The target was a MoaB/Mog domain-containing protein from the TACK group of archaea, possibly a single domain of a longer chain. Its binding site was a helical surface mixing hydrophobic and acidic side chains, and the binder was an antibody Fv. Every structure and binding effect described here was computed, not measured.

Target sequence: MSESTRKHKTEAPTKLRFAIFTCSTSRYQQLKERGQVKDVSGDLIESALKNAGHAVSIRKIISDDRIMIEESARHVLGSPDIDAAVFCGGTGITSTDVTIETVTPLLEKTLPGFGETFRRFSYDQIGSASILSRAIAGVAKGKAFFCIPGSPDAVGLCLERLILAEAGHVVKHARE

Starting binder: VH: QVQLQESGPGLVAPSQSLSITCTVSGFSLTDYNVNWVRQPPGKGLEWLGMINFEGYTEYNSALKSRLSISKDNSKSQVFLKMNSLHTDDTARYYCARQKMTRLEYWGQGTTVTVSS VL: DIVLTQSPASLSASVGETVTITCRASGNINFNLAWYQQKQGKSPQLLVYYAPILQDGVPSRFSGSGSGTQYSLKINSLQPDDFGSYYCQHKSDKPLTFGGGTKLEIK

Predicted complex (target, then binder):
């Protein structure tokens, strides 16, 4: 058997249970007013994760509110049946973009390479404008946390190039 | 408003070279990738190559030895050159602006006939 | 390189019918699939990207679905303007490729 076959055995896919939080004040308000809302980016995340063999245990729309975001992250930390969380939206540089600032203090370790690699891939598409694009990953209590931009393009990039490829490895190492 | 328009020679003899210009407006070539796609009569779409916002190129591997893509950012023009033409190179040639992994805006195309 | 196989190659249908066109990839492309419509004598137009996401301005009777290696475009309640050719397309770290196309004709 080749070295490649041995590596495949040690890297066998991990099926993870995800929580998905869409951070959007406008979508949160629409949900409250209408009982439903169209969330294209959340739909893409859920579909892509399920296709990869993961489960989605929580899917929720929340506002760009520090209390809501912190409560959601702490809920994940306290839930033995959740392995990873994706916070989608609220990662820009405006005063209402608080997702990264709210989640980061709850992390035990951060993965600076996630944001760096995201901007590397984003740079290939939009050049220097990529410096405005923020994304982070980290771990706490054996769980992975991802904060990504809310646009479908940013979601697609983060899923295809980063989260689907690496989330299992991140959780595995976070528990070692 | 985003526009792309191809301009080419129309008729070209076999073994000669093809040169097509894509003139763009409504966006900067320093911000977007531009792709070349062709379509032989009655057949499907074939990707030829791309030039990215920095000027790096990628080519269809089957055609790479005959293709060259370049651009002039200040003139808002992208150029396709294909050497050693065959009659099978008869097609409608398109340029298209890429967004992420998709071709969002297309030119109207220009028909090139390779014939004696 | 990723090879995309579309089926059927051609399809006849009446106005008001619902049709489904499929695109199979030679390897896992996750959700990196776009669909284009090309009307007779016109340039291709983007309909769908990332598998299910509609381009702005595309009627909701179009829908994309699929994952992994299997993808579909569904057109509900066909209109006269929907007849033409349809192409799937992939791009990732691998070069851009198109499917062979599906010609949708009025019955």
């Amino acid at each position: 058997m080749s070295e490649s076959t041995r590596k495949h055995k040690t890297e066998a896919p991990t099926k993870l249970r995800f929580a998905i939080f869409t951070c959007s004040t406008s979508r949160y308000q629409q949900l409250k007013e209408r009982g439903q809302v169209k969330d294209v980016s959340g739909d893409l995340i859920e579909s892509a994760l399920k296709n990869a063999g993961h489960a989605v245990s929580i899917r929720k729309i929340i506002s760009d509110d520090r209390i809501m975001i912190e409560e959601s992250a702490r809920h994940v930390l306290g839930s033995p049946d959740i392995d990873a969380a994706v916070f989608c939206g609220g990662t820009g540089i405006t005063s209402t973009d608080v997702t990264i600032e709210t989640v980061t203090p709850l992390l035990e370790k951060t993965l600076p390479g996630f944001g760096e690699t995201f901007r590397r891939f984003s740079y290939d598409q939009i050049g220097s404008a990529s410096i405005l694009s923020r994304a982070i990953a980290g771990v706490a209590k054996g769980k992975a946390f991802f904060c990504i931009p809310g646009s479908p393009d940013a979601v697609g990039l983060c899923l295809e190039r980063l989260i689907l490829a690496e989330a299992g490895h991140v959780v595995k190492h976070a528990r070692e | 408003q985003v526009q792309l328009q191809e301009s080419g020679p129309g008729l070209v003899a076999p073994s000669q070279s093809l040169s097509i210009t894509c003139t763009v407006s409504g966006f900067s070539l320093t911000d977007y990738n531009v792709n070349w796609v062709r379509q032989p009569p009655g057949k499907g779409l074939e990707w030829l190559g791309m030039i990215n916002f920095e000027g790096y190129t990628e080519y269809n591997s089957a055609l790479k030895s005959r293709l060259s893509i370049s651009k002039d950012n200040s003139k808002s023009q992208v150029f396709l050159k294909m050497n050693s033409l065959h009659t099978d190179d008869t097609a409608r040639y398109y340029c298209a602006r890429q967004k992420m992994t998709r071709l969002e805006y297309w030119g109207q195309g220009t028909t090139v006939t390779v014939s004696s | 390189d990723i090879v995309l196989t579309q089926s059927p190659a051609s399809l006849s249908a009446s106005v008001g019918e619902t049709v489904t066109i499929t695109c199979r990839a030679s390897g896992n492309i996750n959700f990196n699939l776009a669909w284009y419509q090309q009307k007779q004598g016109k340039s291709p137009q983007l309909l769908v990207y990332y598998a299910p996401i509609l381009q702005d301005g595309v009627p909701s009777r179009f829908s994309g679905s699929g994952s992994g290696t299997q993808y579909s475009l569904k057109i509900n309640s066909l209109q006269p303007d929907d007849f033409g050719s349809y192409y799937c397309q992939h791009k990732s770290d691998k070069p851009l490729t198109f499917g062979g196309g599906t010609k949708l004709e009025i019955k």

Residues are numbered sequentially along each chain. In the starting model, the heavy chain lay against target Tyr123 to Gln125, the light chain reached Leu44, Glu160 and Leu164, and both met Asp153. Each trial was compared with the reference, meaning the best design up to that point.

In the first trial, heavy-chain Lys99Tyr, in CDR-H3, was predicted to strongly disfavor binding. The lysine had only grazed target Gln125 and Asp153, yet with tyrosine no reliable complex could be modeled. Losing a positive charge near the aspartate, or adding a bulky ring, may have been responsible.

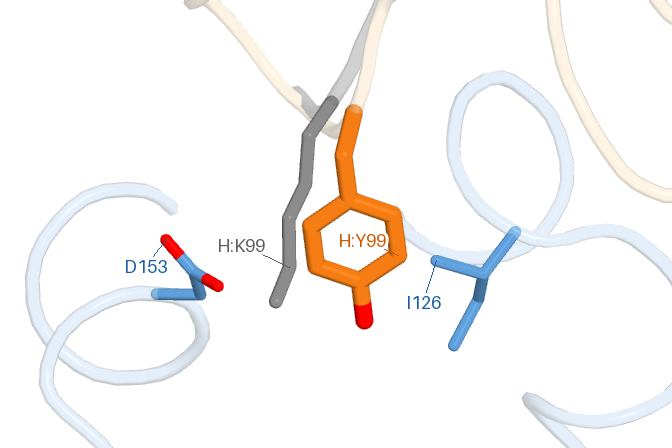
Heavy-chain Lys99Tyr near target Ile126 and Asp153, with the old side chain gray, the new one orange and target residues blue. Throughout, dashed lines are the polar contacts of just the one model drawn; the text follows the consensus of the predictions, so the two can differ.

Modeling suggested that, upon light-chain Asn30Asp in CDR-L1, the binder retained its affinity. Asparagine had rested against target Leu164, whereas aspartate only brushed Asn51 and Glu160. The original contact apparently contributed little, and the starting design remained the reference.

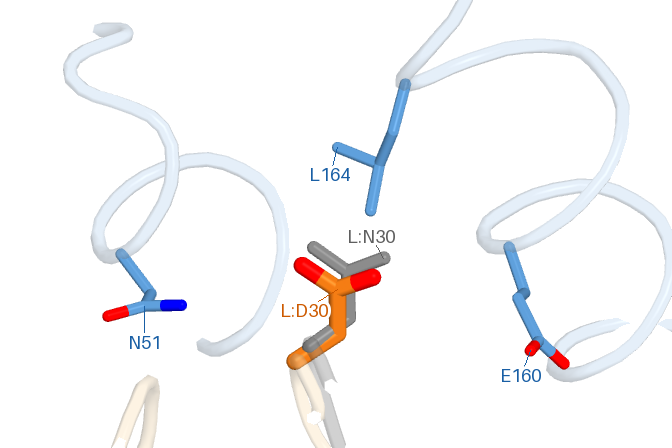
Light-chain Asn30Asp with target Asn51, Glu160 and Leu164.

One would expect the light-chain Asn30Leu variant to bind more tightly than the reference. Leucine kept the contact with target Leu164 and also packed against Glu160, whose side-chain carbons offer a nonpolar surface. This packing seemingly outweighed losses elsewhere, including hydrogen bonds from heavy-chain Glu54 to target Tyr123 and from light-chain Ser67 to target Asn51. The mutation was carried forward.

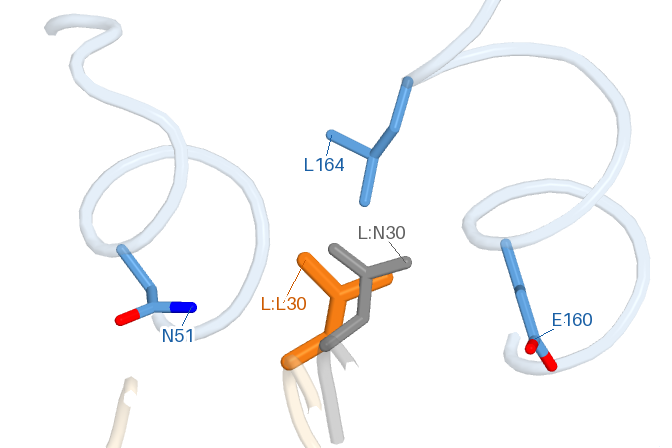
Light-chain Asn30Leu with target Asn51, Glu160 and Leu164.

Light-chain Tyr50Ile, in CDR-L2, made predicted binding much weaker. The tyrosine had lain against target Leu44 and Asp153, and the isoleucine variant found no dependable binding position. A shorter, branched side chain probably could not span this surface as the ring had.

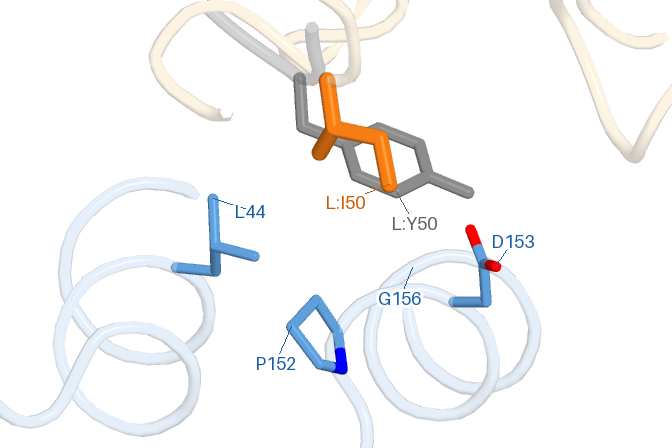
Light-chain Tyr50Ile with target Leu44, Pro152, Asp153 and Gly156.

Following heavy-chain Arg102Phe in CDR-H3, the target was expected to be bound far worse than by the reference. Arginine had formed a salt bridge with target Asp153, which phenylalanine cannot do, and the variant's placement became uncertain. The aspartate appeared to need a positive partner here.

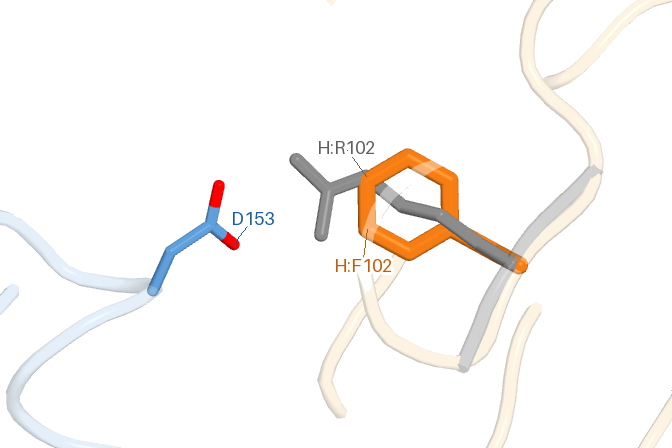
Heavy-chain Arg102Phe, laid onto the earlier design's pose, with target Asp153.

Light-chain Asn32Ile, in CDR-L1, favored binding in the prediction. A hydrogen bond to target Glu160 gave way to packing against the same residue, while light-chain Ser67 regained its hydrogen bond to target Asn51. Hydrogen bonds must compete with water, so nonpolar contact may have been worth more at this position. This variant became the reference.

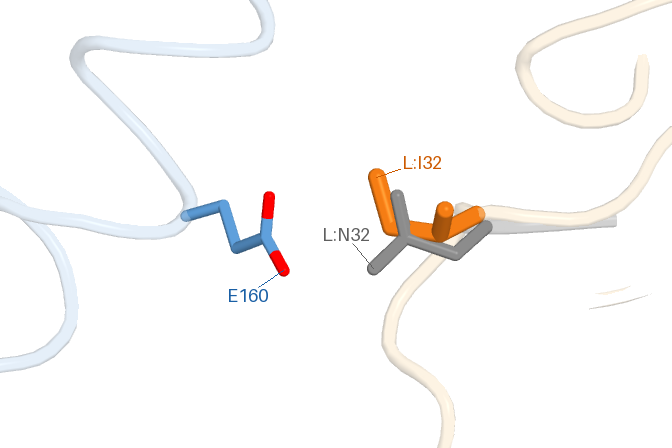
Light-chain Asn32Ile with target Glu160.

Upon light-chain Phe31Ser, the modeled binder lost much of its affinity. This CDR-L1 ring had nestled among target Leu44, Ala48, Gly156 and Leu159, and with serine no convincing complex emerged. A small polar side chain would presumably leave that hydrophobic patch uncovered.

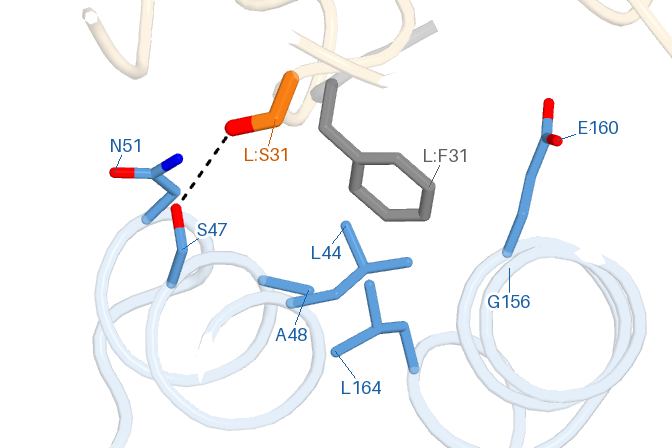
Light-chain Phe31Ser with target residues including Leu44, Ala48 and Gly156.

The light-chain Ile32Leu variant was expected to bind about as tightly as the reference. Leucine leaned on target Glu160 as isoleucine had, and light-chain Tyr50 picked up a contact with target Gly156. Nonpolar character seemed to matter more than the exact branching. Isoleucine was kept.

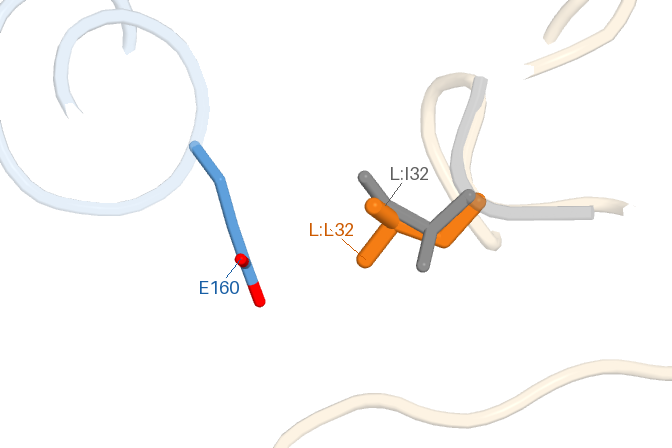
Light-chain Ile32Leu with target Glu160.

Heavy-chain Lys99Phe made computed binding weaker. In the current reference the lysine formed a salt bridge with target Asp153, whereas phenylalanine made only glancing contact with Ile126 and Asp153. Light-chain Ser67 and Gly68 also lost contacts with target Asn51. Both aromatic replacements had thus fared worse than lysine, suggesting that its charge mattered, though the contacts did not explain why tyrosine cost more.

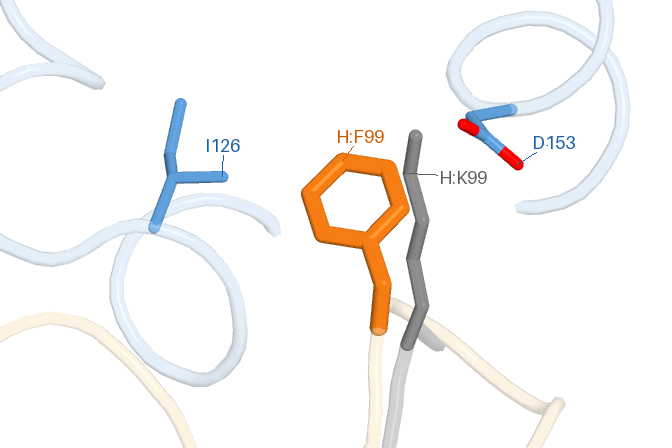
Heavy-chain Lys99Phe with target Ile126 and Asp153.

After light-chain Ser92Trp in CDR-L3, the target was predicted to be bound much worse. Serine had hydrogen-bonded to target Glu160, and the tryptophan variant could not be placed with confidence. The large indole ring probably crowded this part of the interface.

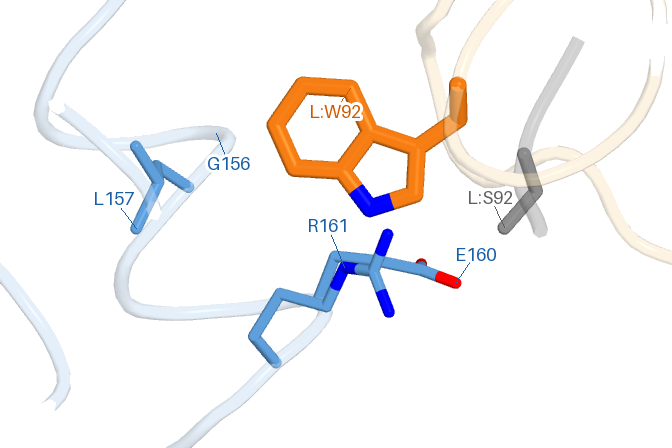
Light-chain Ser92Trp with target Gly156, Leu157, Glu160 and Arg161.

Light-chain Pro52Gln, in CDR-L2, was computed to strongly favor binding. Proline had made no lasting contact, but glutamine packed against target Leu44 and hydrogen-bonded to Ser47. Its length and amide tip seemed well suited to a nonpolar residue with a hydroxyl nearby. Light-chain Tyr50 gained contact with target Gly156 but lost a hydrogen bond to Asp153, and light-chain Ser67 and Gly68 lost theirs to target Asn51. The mutation joined the reference.

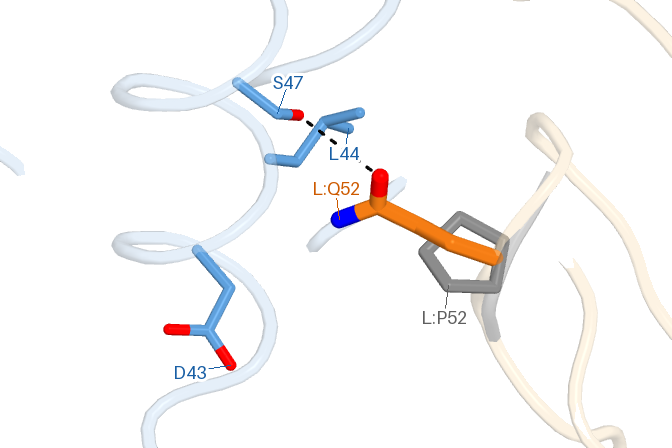
Light-chain Pro52Gln with target Asp43, Leu44 and Ser47.

Modeling suggested that, upon light-chain Phe31Glu, affinity fell sharply. The ring's packing against target Leu44, Ala48, Gly156, Leu159 and Glu160 was given up, and no credible complex remained. Like serine, glutamate probably failed to cover the hydrophobic patch, and it also brought negative charge near target Glu160.

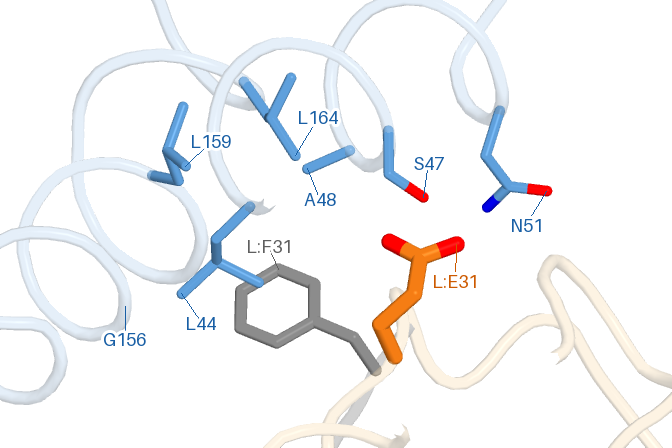
Light-chain Phe31Glu with target residues including Leu44, Ala48, Gly156 and Leu159.

One would expect the heavy-chain Tyr56Ser variant to bind about as well as the reference. Neither side chain at this CDR-H2 position held a persistent contact with the target, so removing the ring apparently cost nothing. The reference was unchanged.

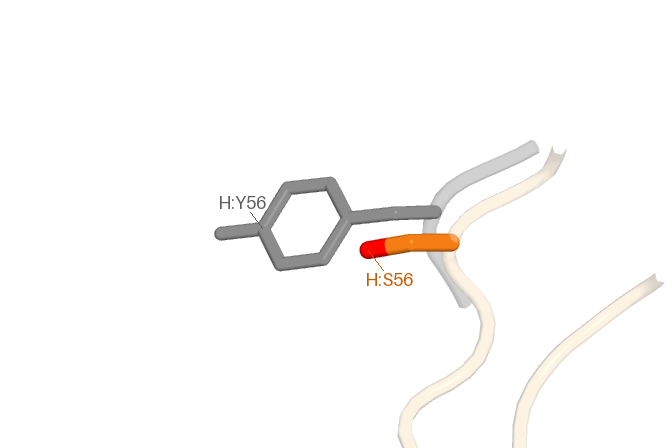
Heavy-chain Tyr56Ser, with no target residue close enough to be drawn.

Heavy-chain Asp31Asn, in CDR-H1, left predicted binding essentially the same. Both residues merely skimmed target Gln125, so the charge at this peripheral position seemed unimportant. Aspartate stayed.

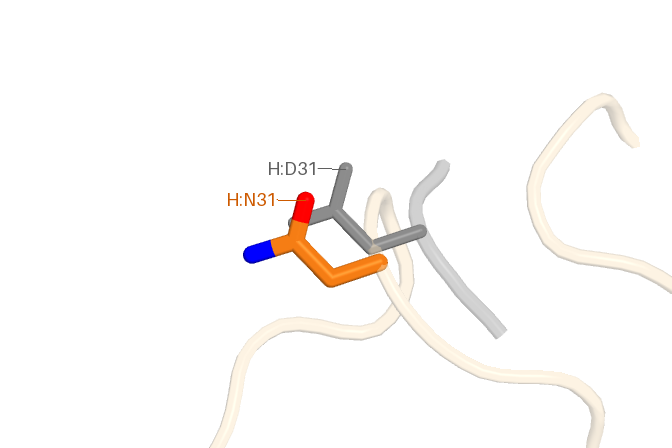
Heavy-chain Asp31Asn, with no target residue near enough to be shown.

Following light-chain Tyr49Ser, the target was expected to be bound far worse. This framework tyrosine had only lightly touched target Pro152 and Asp153, and serine made no stable contact, a change too small to explain the result. Some contacts appeared elsewhere, but light-chain Gln52 lost its hydrogen bond to target Ser47, and light-chain Phe31 and Tyr50 each lost some packing. The ring may have braced its neighbors.

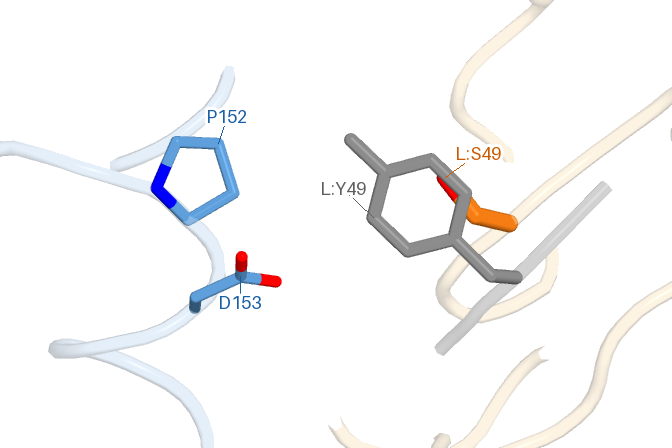
Light-chain Tyr49Ser with target Pro152 and Asp153.

Heavy-chain Phe53Ser, in CDR-H2, had a roughly neutral influence on modeled binding. The ring had rested on target Tyr123 and Asp124, which serine did not engage, and light-chain Tyr50 lost its packing against target Asp153. A visible contact, then, need not be an important one. The mutation was not adopted.

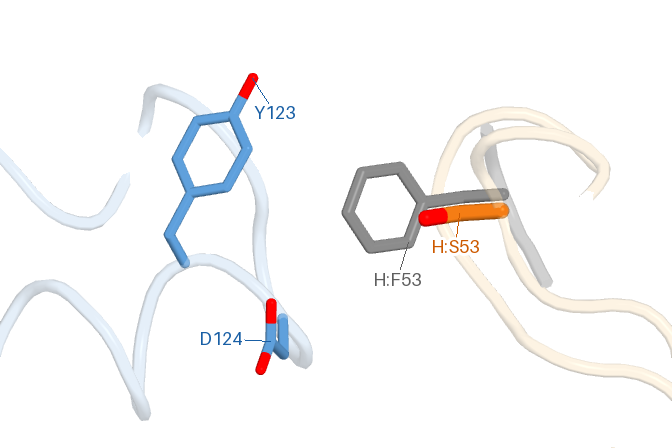
Heavy-chain Phe53Ser with target Tyr123 and Asp124.

Upon light-chain Ser92Asn, the binder retained its predicted affinity. The hydrogen bond to target Glu160 dwindled to a faint contact, while heavy-chain Glu54 and light-chain Tyr50 gained hydrogen bonds to target Tyr123 and Asp153, respectively. The serine's bond thus seemed replaceable, which pointed to bulk as the trouble with tryptophan. Serine was kept.

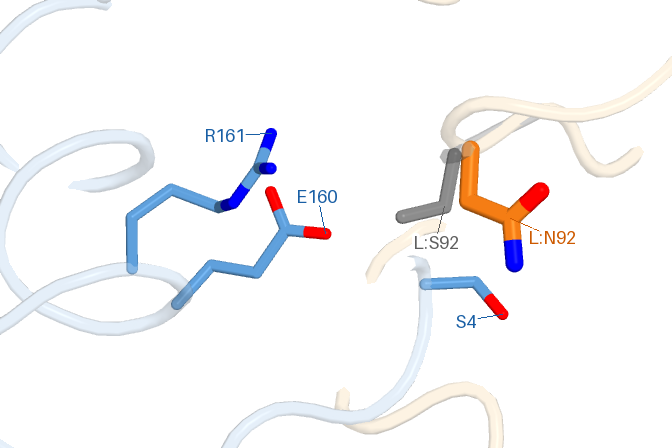
Light-chain Ser92Asn with target Ser4, Glu160 and Arg161.

The best design overall carried light-chain Asn30Leu/Asn32Ile/Pro52Gln. Its interface was modeled with confidence, and it was predicted to bind far better than the starting design.

Final binder: VH: QVQLQESGPGLVAPSQSLSITCTVSGFSLTDYNVNWVRQPPGKGLEWLGMINFEGYTEYNSALKSRLSISKDNSKSQVFLKMNSLHTDDTARYYCARQKMTRLEYWGQGTTVTVSS VL: DIVLTQSPASLSASVGETVTITCRASGNILFILAWYQQKQGKSPQLLVYYAQILQDGVPSRFSGSGSGTQYSLKINSLQPDDFGSYYCQHKSDKPLTFGGGTKLEIK

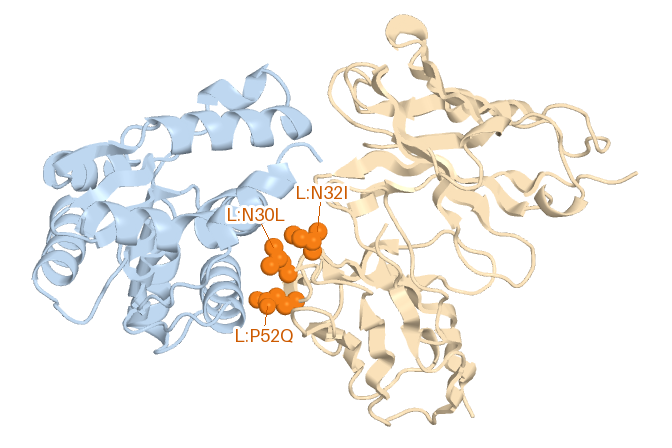
The final complex, with the target pale blue, the binder pale orange and side chains that differ from the start as orange spheres.

Taken together, the predictions favored a light chain that covered the target's nonpolar surface: aromatic rings at positions 31 and 50 around target Leu44 and Gly156, leucine at 30 against target Glu160 and Leu164, and isoleucine or leucine at 32 against Glu160. They also favored glutamine at light-chain 52, reaching target Leu44 and Ser47, and tyrosine at light-chain 49, probably as support. From the heavy chain, they favored positive Lys99 and Arg102 facing target Asp153. Heavy-chain Met100 on target Gln125 and a salt bridge from light-chain Asp93 to target Arg161 were present but untested, while heavy-chain 31, 53 and 56 tolerated the changes tried.

The changes to avoid, by these predictions, were small or charged residues at light-chain 31, loss of the ring at light-chain 49 or 50, a bulky side chain at light-chain 92, and aromatic residues in place of the heavy-chain charges beside target Asp153.